# Mutating an antibody Fv against a bacterial DUF433 domain-containing protein

Target, a DUF433 domain-containing protein: MTKSNPLFSRITIDTKVMLGKPTIRGMRITVEQILKSLSAGISQQDLLDEYPELEAEDFQAVFAYVAALVEEEQVFPIQVSA

Starting Fv (each chain numbered sequentially; H: marks heavy, L: light, and unprefixed residues are the target's): VH: QVQLQESGPGLVKPSETLSLTCTVSGFSISGAYWHWVRQAPGKGLEWLGVIFEGDITDYNTPFTSRLTISVDTSKNQFSLKLSSVTAADTAVYYCARSLFTALSHWGQGTLVTVSS VL: EIVLTQSPDFQSVTPKEKVTITCRASQSVGKHLHWYQQKPDQSPKLLIKHASKLESGIPSRFSGSGSGTDFTLTINSLEAEDAATYYCQQDKGPIWTFGQGTKLEIK

Here is the predicted structure of the unmutated complex.
Amino acid sequence: MTKSNPLFSRITIDTKVMLGKPTIRGMRITVEQILKSLSAGISQQDLLDEYPELEAEDFQAVFAYVAALVEEEQVFPIQVSA
Amino acid sequence: QVQLQESGPGLVKPSETLSLTCTVSGFSISGAYWHWVRQAPGKGLEWLGVIFEGDITDYNTPFTSRLTISVDTSKNQFSLKLSSVTAADTAVYYCARSLFTALSHWGQGTLVTVSS
Amino acid sequence: EIVLTQSPDFQSVTPKEKVTITCRASQSVGKHLHWYQQKPDQSPKLLIKHASKLESGIPSRFSGSGSGTDFTLTINSLEAEDAATYYCQQDKGPIWTFGQGTKLEIK
């Protein structure tokens, strides 16, 4: 994240919401749940249908957030600079 | 298809702990919300609580000191423990699933009687 | 706690008639209001989610409307098999609640 991404404003962290996990615009929906649902084969459209307050741009925000995290970290899982 | 089945003792003595397990088949327990709901004989539905991700829980206010919901991912099960039971805890207990909202899948329910 | 109050508690109804059940929330739940049907000795079954979206496999004679605090479940041409207890449920906040139930019987 070398530059501010306006989509990141959709990612919220509040210790009083979902134990401080990253959430969508202060709602009780975590970035983690969105990603796990998608990886289990539930489509983005199905998720939009299941929660009325979700917007397509929220998914863009989730992907941008995670992409930024992966870009800044060593993605090699065994990576060790021992 | 997703199926939920409650199991556990049908009779529990007063002051002891009511313990139930819900076995989930047809779907991984990860990535969804898992609920307990009960219904006293002749009465309405009462939401007890939910667990998500094995560690995020919300319990209905009257039960915050007595209720524990937990997940065993290796067995694809989640469980209810309700301590210090009384006759008022006699009910049919249902386990249920939601993705985010609404209870789309329900178990068959199991009657638990609290009696001496 | 968000309290849901259904009306009526009980209604004796005639087949083919239109039936309306209401649910009033003590504070706004937006569209986070769902309807369930429970027949005797059976588990509840989801009918309508998000106030108005008909669940798959549910007959089109069922419909729902409302937003905020006032919600309605409508059965447009009652069938004998619709004799059951109906519950509304909200999940706007972390604590979910059900209405007290509305029992429908066939005359």

All structures and outcomes here are computed predictions, with no binding measurements behind them.

## 1. H:F52P + L:H32R

H:F52P + L:H32R left the predicted hold on the target looser than that of the starting design, the first reference. H:Phe52 in CDR-H2 had rested against Gln33, while L:His32 in CDR-L1 touched Tyr51 and hydrogen-bonded to Glu53. The variant could not be placed reliably, so its contacts were unknown.

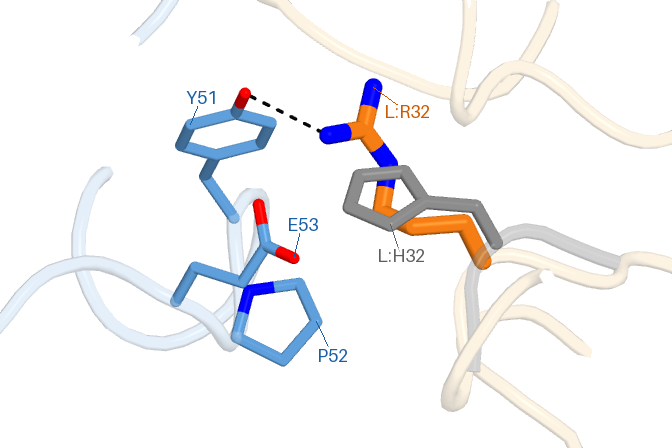
L:H32R near Tyr51, Pro52 and Glu53, with the old side chain gray, the new one orange and target residues blue. Dashes in these pictures mark polar contacts in a single prediction; the text follows the consensus of the predictions, so the two can differ.

## 2. H:T101F + L:K49R

With H:T101F + L:K49R, the modelled interaction was undermined. H:Thr101 in CDR-H3 had hydrogen-bonded to the Glu50 backbone and touched Tyr51, and framework residue L:Lys49 had formed a salt bridge with Glu50. Phenylalanine may have been too bulky here, but no dependable structure emerged to show it.

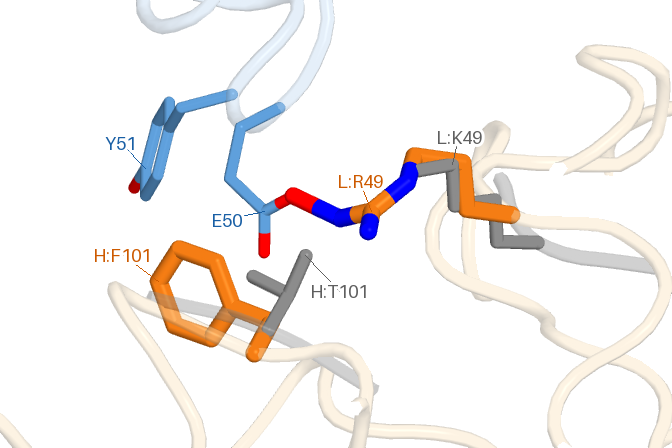
H:T101F + L:K49R beside target Glu50 and Tyr51.

## 3. H:G31E + H:T101K

For H:G31E + H:T101K, the prediction was greatly reduced binding. H:Gly31 in CDR-H1 had grazed Gln33 and Ser37. Both mutations put long, charged side chains where small ones had approached the target. Crowding was plausible, although the variant's placement was uncertain.

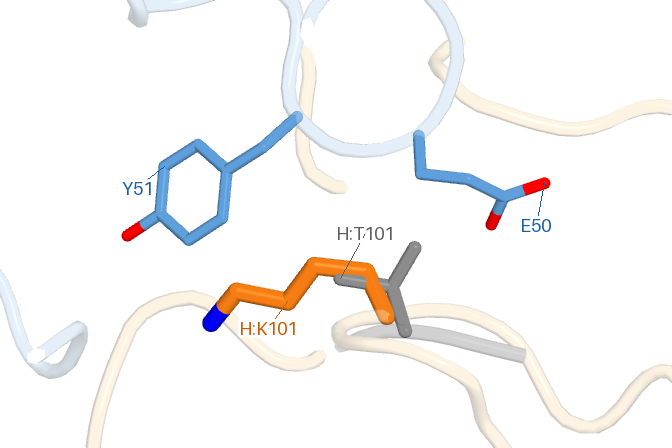
H:T101K beside target Glu50 and Tyr51.

## 4. H:F52E + L:K53R

Applied to the reference, H:F52E + L:K53R was predicted to be detrimental to binding. Glutamate replaced the ring lying against Gln33 with a charge, and arginine replaced a CDR-L2 lysine bonded to the Asp49 backbone. Without a trustworthy complex, neither could be singled out.

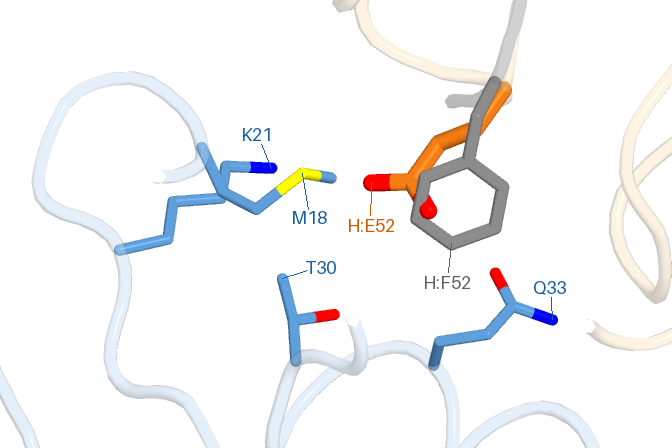
H:F52E among target Met18, Lys21, Thr30 and Gln33.

## 5. H:F100V + L:K53R

What H:F100V + L:K53R produced was weaker predicted binding. H:Phe100 in CDR-H3 had nestled among Ile29, Gln33, Ile34, Leu47 and Tyr51; valine reached only Ile29 and Tyr51. H:Ile56 also lost Leu19, and H:Leu99 lost Leu47. L:Arg53 added a salt bridge to Asp49, which apparently could not offset an underfilled hydrophobic patch.

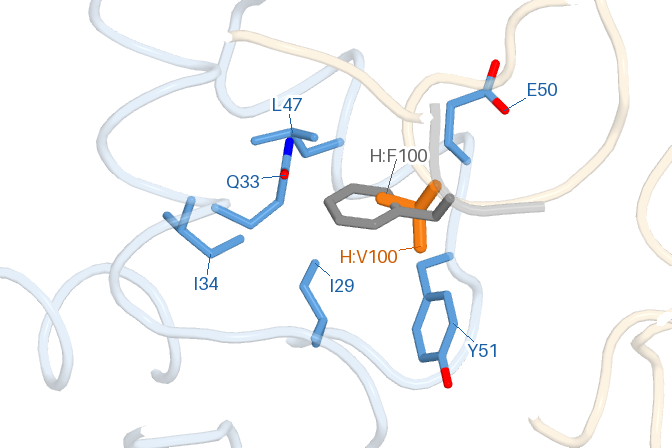
H:F100V among target Ile29, Gln33, Ile34, Leu47, Glu50 and Tyr51.

## 6. H:D55N + H:T101V

There was reason to expect that H:D55N + H:T101V made binding neither appreciably stronger nor weaker, and the reference stayed. H:Asn55 in CDR-H2 gave up a salt bridge to Lys21. H:Val101, shaped like threonine but lacking its hydroxyl, kept the Tyr51 contact without the bond to Glu50. Both polar contacts therefore seemed dispensable.

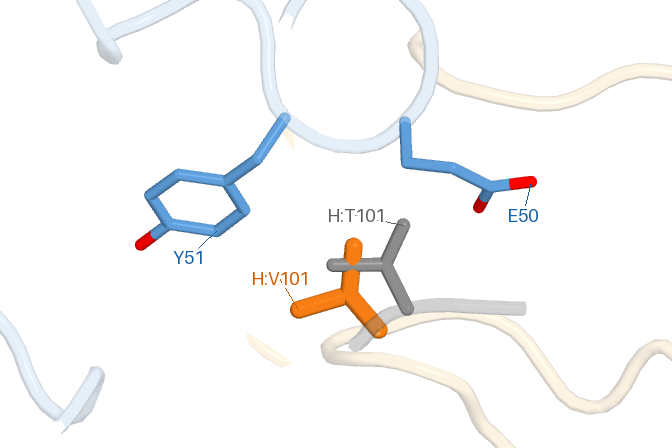
H:T101V beside target Glu50 and Tyr51.

## 7. H:Y33Q + H:E53D

H:Y33Q + H:E53D left the predicted hold tighter, and this variant became the reference. H:Tyr33 in CDR-H1 had hydrogen-bonded to target Gln33, which the new glutamine only brushed. The shorter H:Asp53 in CDR-H2 lost a salt bridge to Lys36 and remained near the like-charged Glu32.

Elsewhere, H:Phe27 gained contact with Ala40, but H:Phe52 packing and an H:Leu99 backbone bond to target Gln33 disappeared, as did the H:Asp55 bridge to Lys21. These changes, mostly losses, did not explain the improvement.

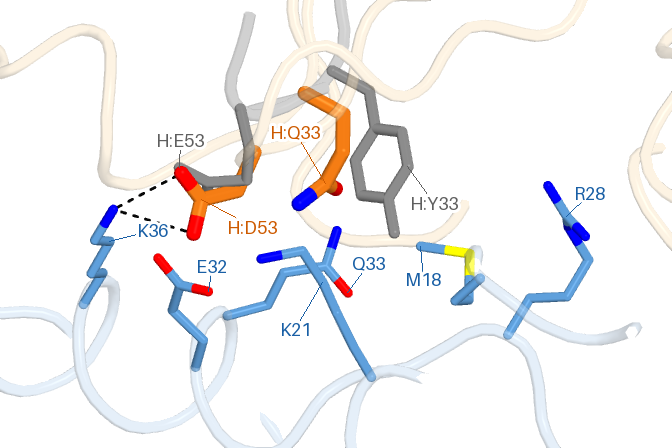
H:Y33Q + H:E53D with target Met18, Lys21, Arg28, Glu32, Gln33 and Lys36.

## 8. H:Q33H + H:F52P + H:G54P

Owing to H:Q33H + H:F52P + H:G54P, the computed interaction was undermined. H:His33 gained a hydrogen bond to target Gln33, but H:Pro52 lost the phenylalanine's contact with Met18, and H:Pro54 made no lasting contact. Proline restricts the backbone, so two of them may have distorted CDR-H2.

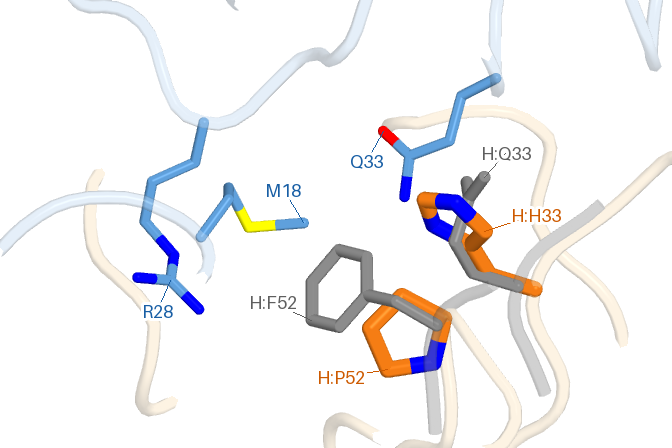
H:Q33H + H:F52P with target Met18, Arg28 and Gln33.

## 9. H:F52I

Applied alone, H:F52I was predicted to benefit binding, and it was carried forward. Isoleucine kept the Met18 contact and also reached target Gln33. Nearby, H:Asp53 gained a hydrogen bond to Thr30, and H:Asp55 recovered its bridge to Lys21. A compact, branched hydrophobic side chain probably seated the loop better than the ring had.

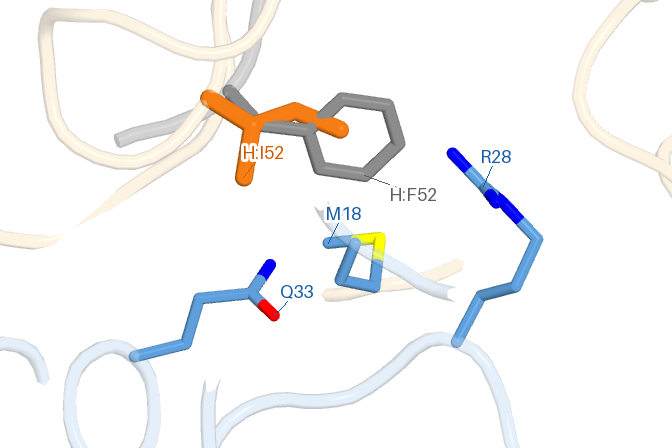
H:F52I with target Met18, Arg28 and Gln33.

## 10. H:D55L + H:L99Y + L:P94L

H:D55L + H:L99Y + L:P94L produced far weaker modelled binding. Lys21 lost its salt bridges to both heavy-chain positions 53 and 55. H:Tyr99 in CDR-H3 kept the leucine's contact with Ile42 but not Glu50. L:Leu94 in CDR-L3 still lay against Arg28, and L:His50 gained a bond to the Asp49 backbone. Since variant 6 had tolerated losing the Lys21 bridge, poor fit of the new side chains may also have mattered.

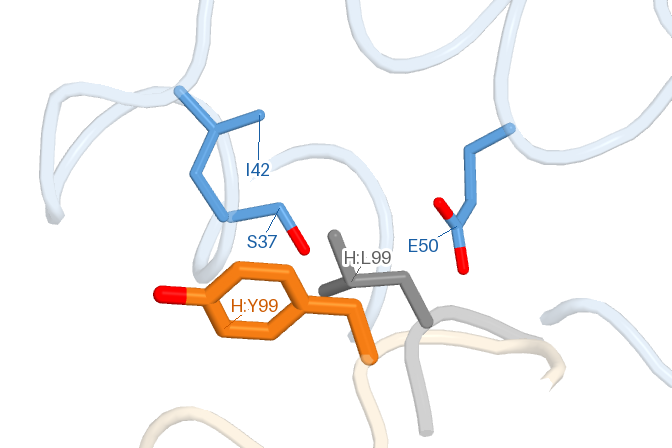
H:L99Y near target Ser37, Ile42 and Glu50.

## 11. H:T101V + L:H32K

What H:T101V + L:H32K yielded was weaker predicted binding. H:Val101 preserved the contact with Tyr51. L:Lys32 traded histidine's packing against that ring for a hydrogen bond, and formed a salt bridge with Glu53. Valine had been tolerated earlier, in another background, so suspicion fell on lysine: a flexible charged chain may substitute poorly for a compact ring.

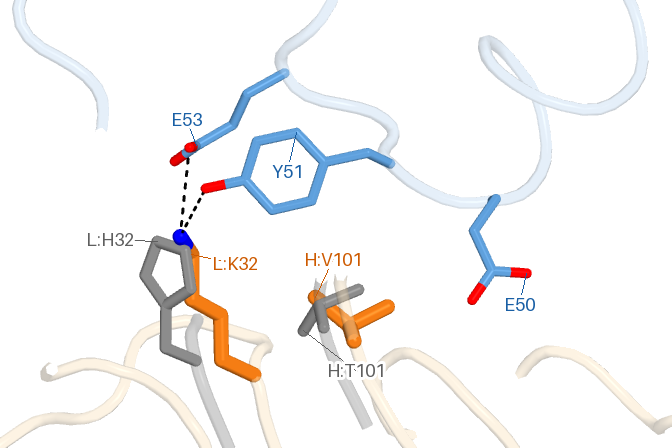
H:T101V + L:H32K with target Glu50, Tyr51 and Glu53.

## 12. H:S30Q + L:K49R

There was reason to expect that H:S30Q + L:K49R made binding weaker. H:Gln30 in CDR-H1 skimmed Lys36 as serine had, and L:Arg49 kept the salt bridge to Glu50. The contacts offered no explanation.

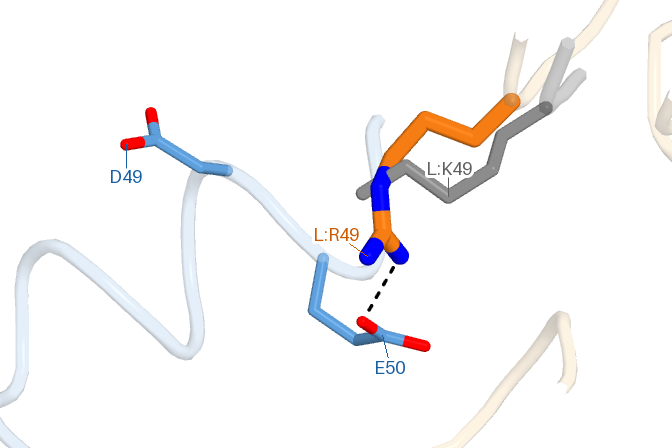
L:K49R beside target Asp49 and Glu50.

## 13. H:F27W + H:L99S + L:H32Y

H:F27W + H:L99S + L:H32Y left the computed hold far looser. H:Phe27 in CDR-H1 had covered Ala40 and Ile42, with H:Leu99 also against Ile42 and L:His32 against Tyr51. Serine removed hydrophobic surface and the larger rings may have fitted badly, but the binding arrangement was too uncertain to tell.

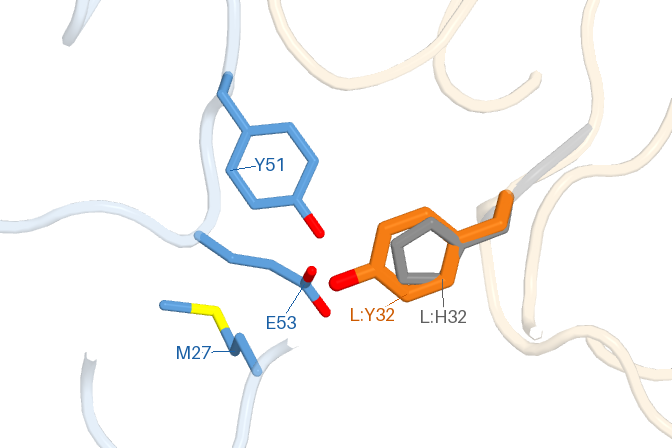
L:H32Y, overlaid on the reference's pose, with target Met27, Tyr51 and Glu53.

## 14. H:D53K + H:I56W

With H:D53K + H:I56W, the predicted interaction was severely undermined. H:Asp53 had paired with Lys21 and bonded to Thr30, while its CDR-H2 neighbour H:Ile56 lay across Met18, Leu19 and Lys21. Repulsion between lysines and crowding by tryptophan were both possible, though no reliable complex was obtained.

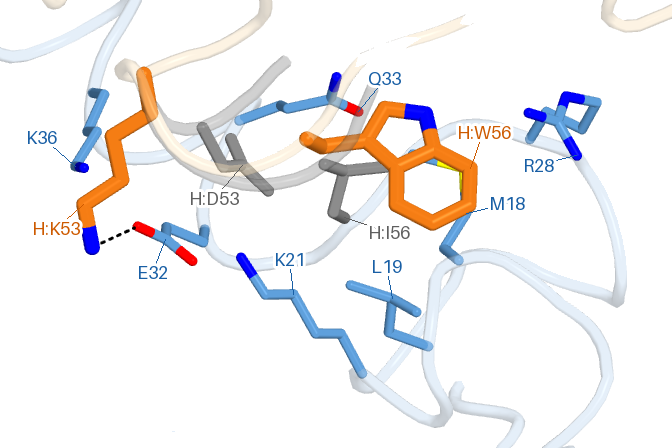
H:D53K + H:I56W with target Met18, Leu19, Lys21, Arg28, Glu32, Gln33 and Lys36.

## 15. H:D58F + H:A102S + L:G93S

For H:D58F + H:A102S + L:G93S, the prediction was enhanced binding, and all three entered the reference. H:Phe58 in CDR-H2 exchanged a salt bridge with Arg28 for packing against Met18. Arg28 gained backbone hydrogen bonds with L:Lys92 and L:Ser93 in CDR-L3, where the glycine had made no stable contact. H:Ser102 in CDR-H3 now just reached Glu50, and H:Phe100 lost Ile34.

Covering the methionine while giving the arginine other partners may have been a good trade, but no mutation was tested alone.

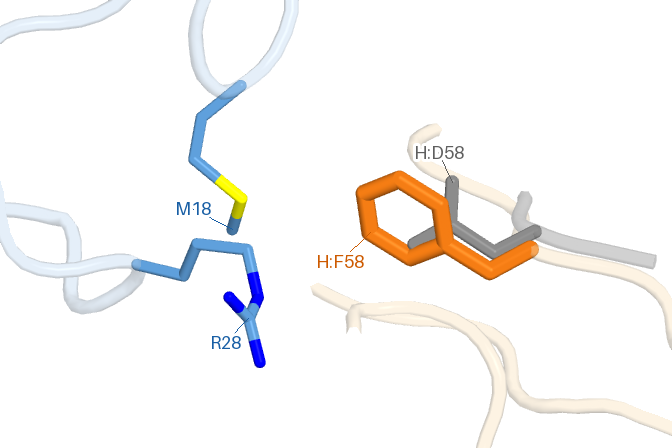
H:D58F beside target Met18 and Arg28.

## 16. H:S30I + H:D53G

Applied to this reference, H:S30I + H:D53G was predicted to be roughly neutral for binding and was not kept. H:Gly53 lost the links to Lys21 and Thr30 but also removed a negative charge beside Glu32. H:Ile30 met Lys36 more fully than serine had, and H:Phe100 regained Ile34. Gains and losses may have cancelled.

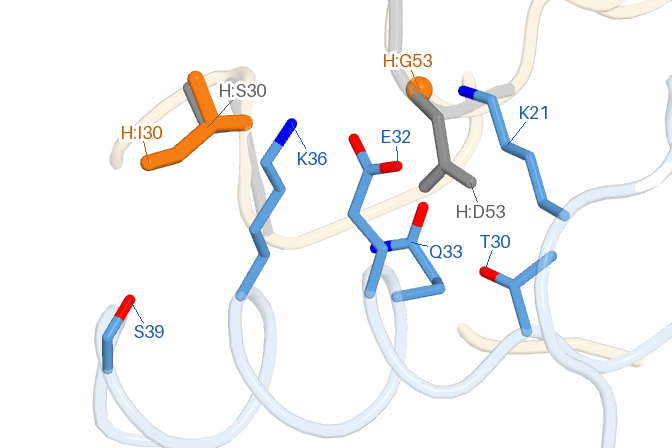
H:S30I + H:D53G with target Lys21, Thr30, Glu32, Gln33, Lys36 and Ser39.

## The final design and what this target wants

Variant 15 was the best overall, carrying H:Y33Q + H:F52I + H:E53D + H:D58F + H:A102S + L:G93S. Its predicted binding was far better than the starting design's, and its interface was modelled with confidence.

Final sequence: VH: QVQLQESGPGLVKPSETLSLTCTVSGFSISGAQWHWVRQAPGKGLEWLGVIIDGDITFYNTPFTSRLTISVDTSKNQFSLKLSSVTAADTAVYYCARSLFTSLSHWGQGTLVTVSS VL: EIVLTQSPDFQSVTPKEKVTITCRASQSVGKHLHWYQQKPDQSPKLLIKHASKLESGIPSRFSGSGSGTDFTLTINSLEAEDAATYYCQQDKSPIWTFGQGTKLEIK

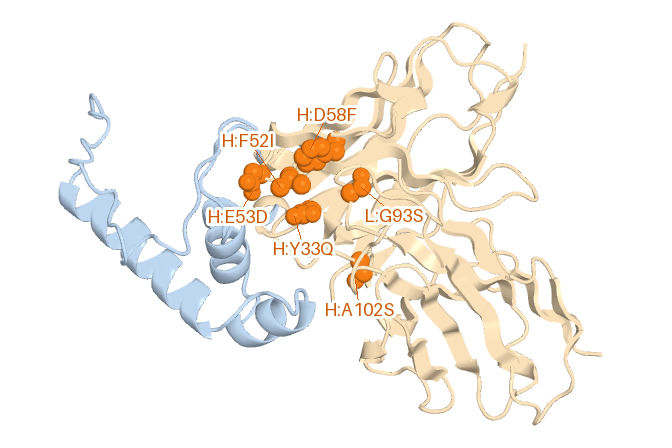
The whole final complex, with the target pale blue, the binder pale orange and side chains that differ from the start as orange spheres.

The predictions favored hydrophobic coverage of two areas. H:Ile52, H:Ile56 and H:Phe58 gathered around Met18, with only H:F52I shown to help in isolation. H:Phe100 met Ile29, Leu47 and Tyr51, while H:Leu99 and H:Phe27 covered nearby Ile42.

Around these, they favored polar partners: L:His32 at Tyr51 and Glu53, L:Lys49 and L:Lys53 opposite Glu50 and Asp49, the CDR-L3 backbone at Arg28, and H:Gln33 at target Gln33. Aspartates at heavy-chain positions 53 and 55 paired with Lys21, though each was replaceable in one combination. Heavy-chain position 101 appeared to need a small, branched side chain.

The predictions disfavored variants with proline or glutamate at heavy-chain position 52, a smaller residue at 100, a large one at 101, or replacements for H:Leu99 or L:His32. The same held for arginine in place of L:Lys49 or L:Lys53, and for H:D53K + H:I56W. All of these came in combinations, so each warning is tentative. Across the series, well-fitted packing seemed a better guide than added salt bridges.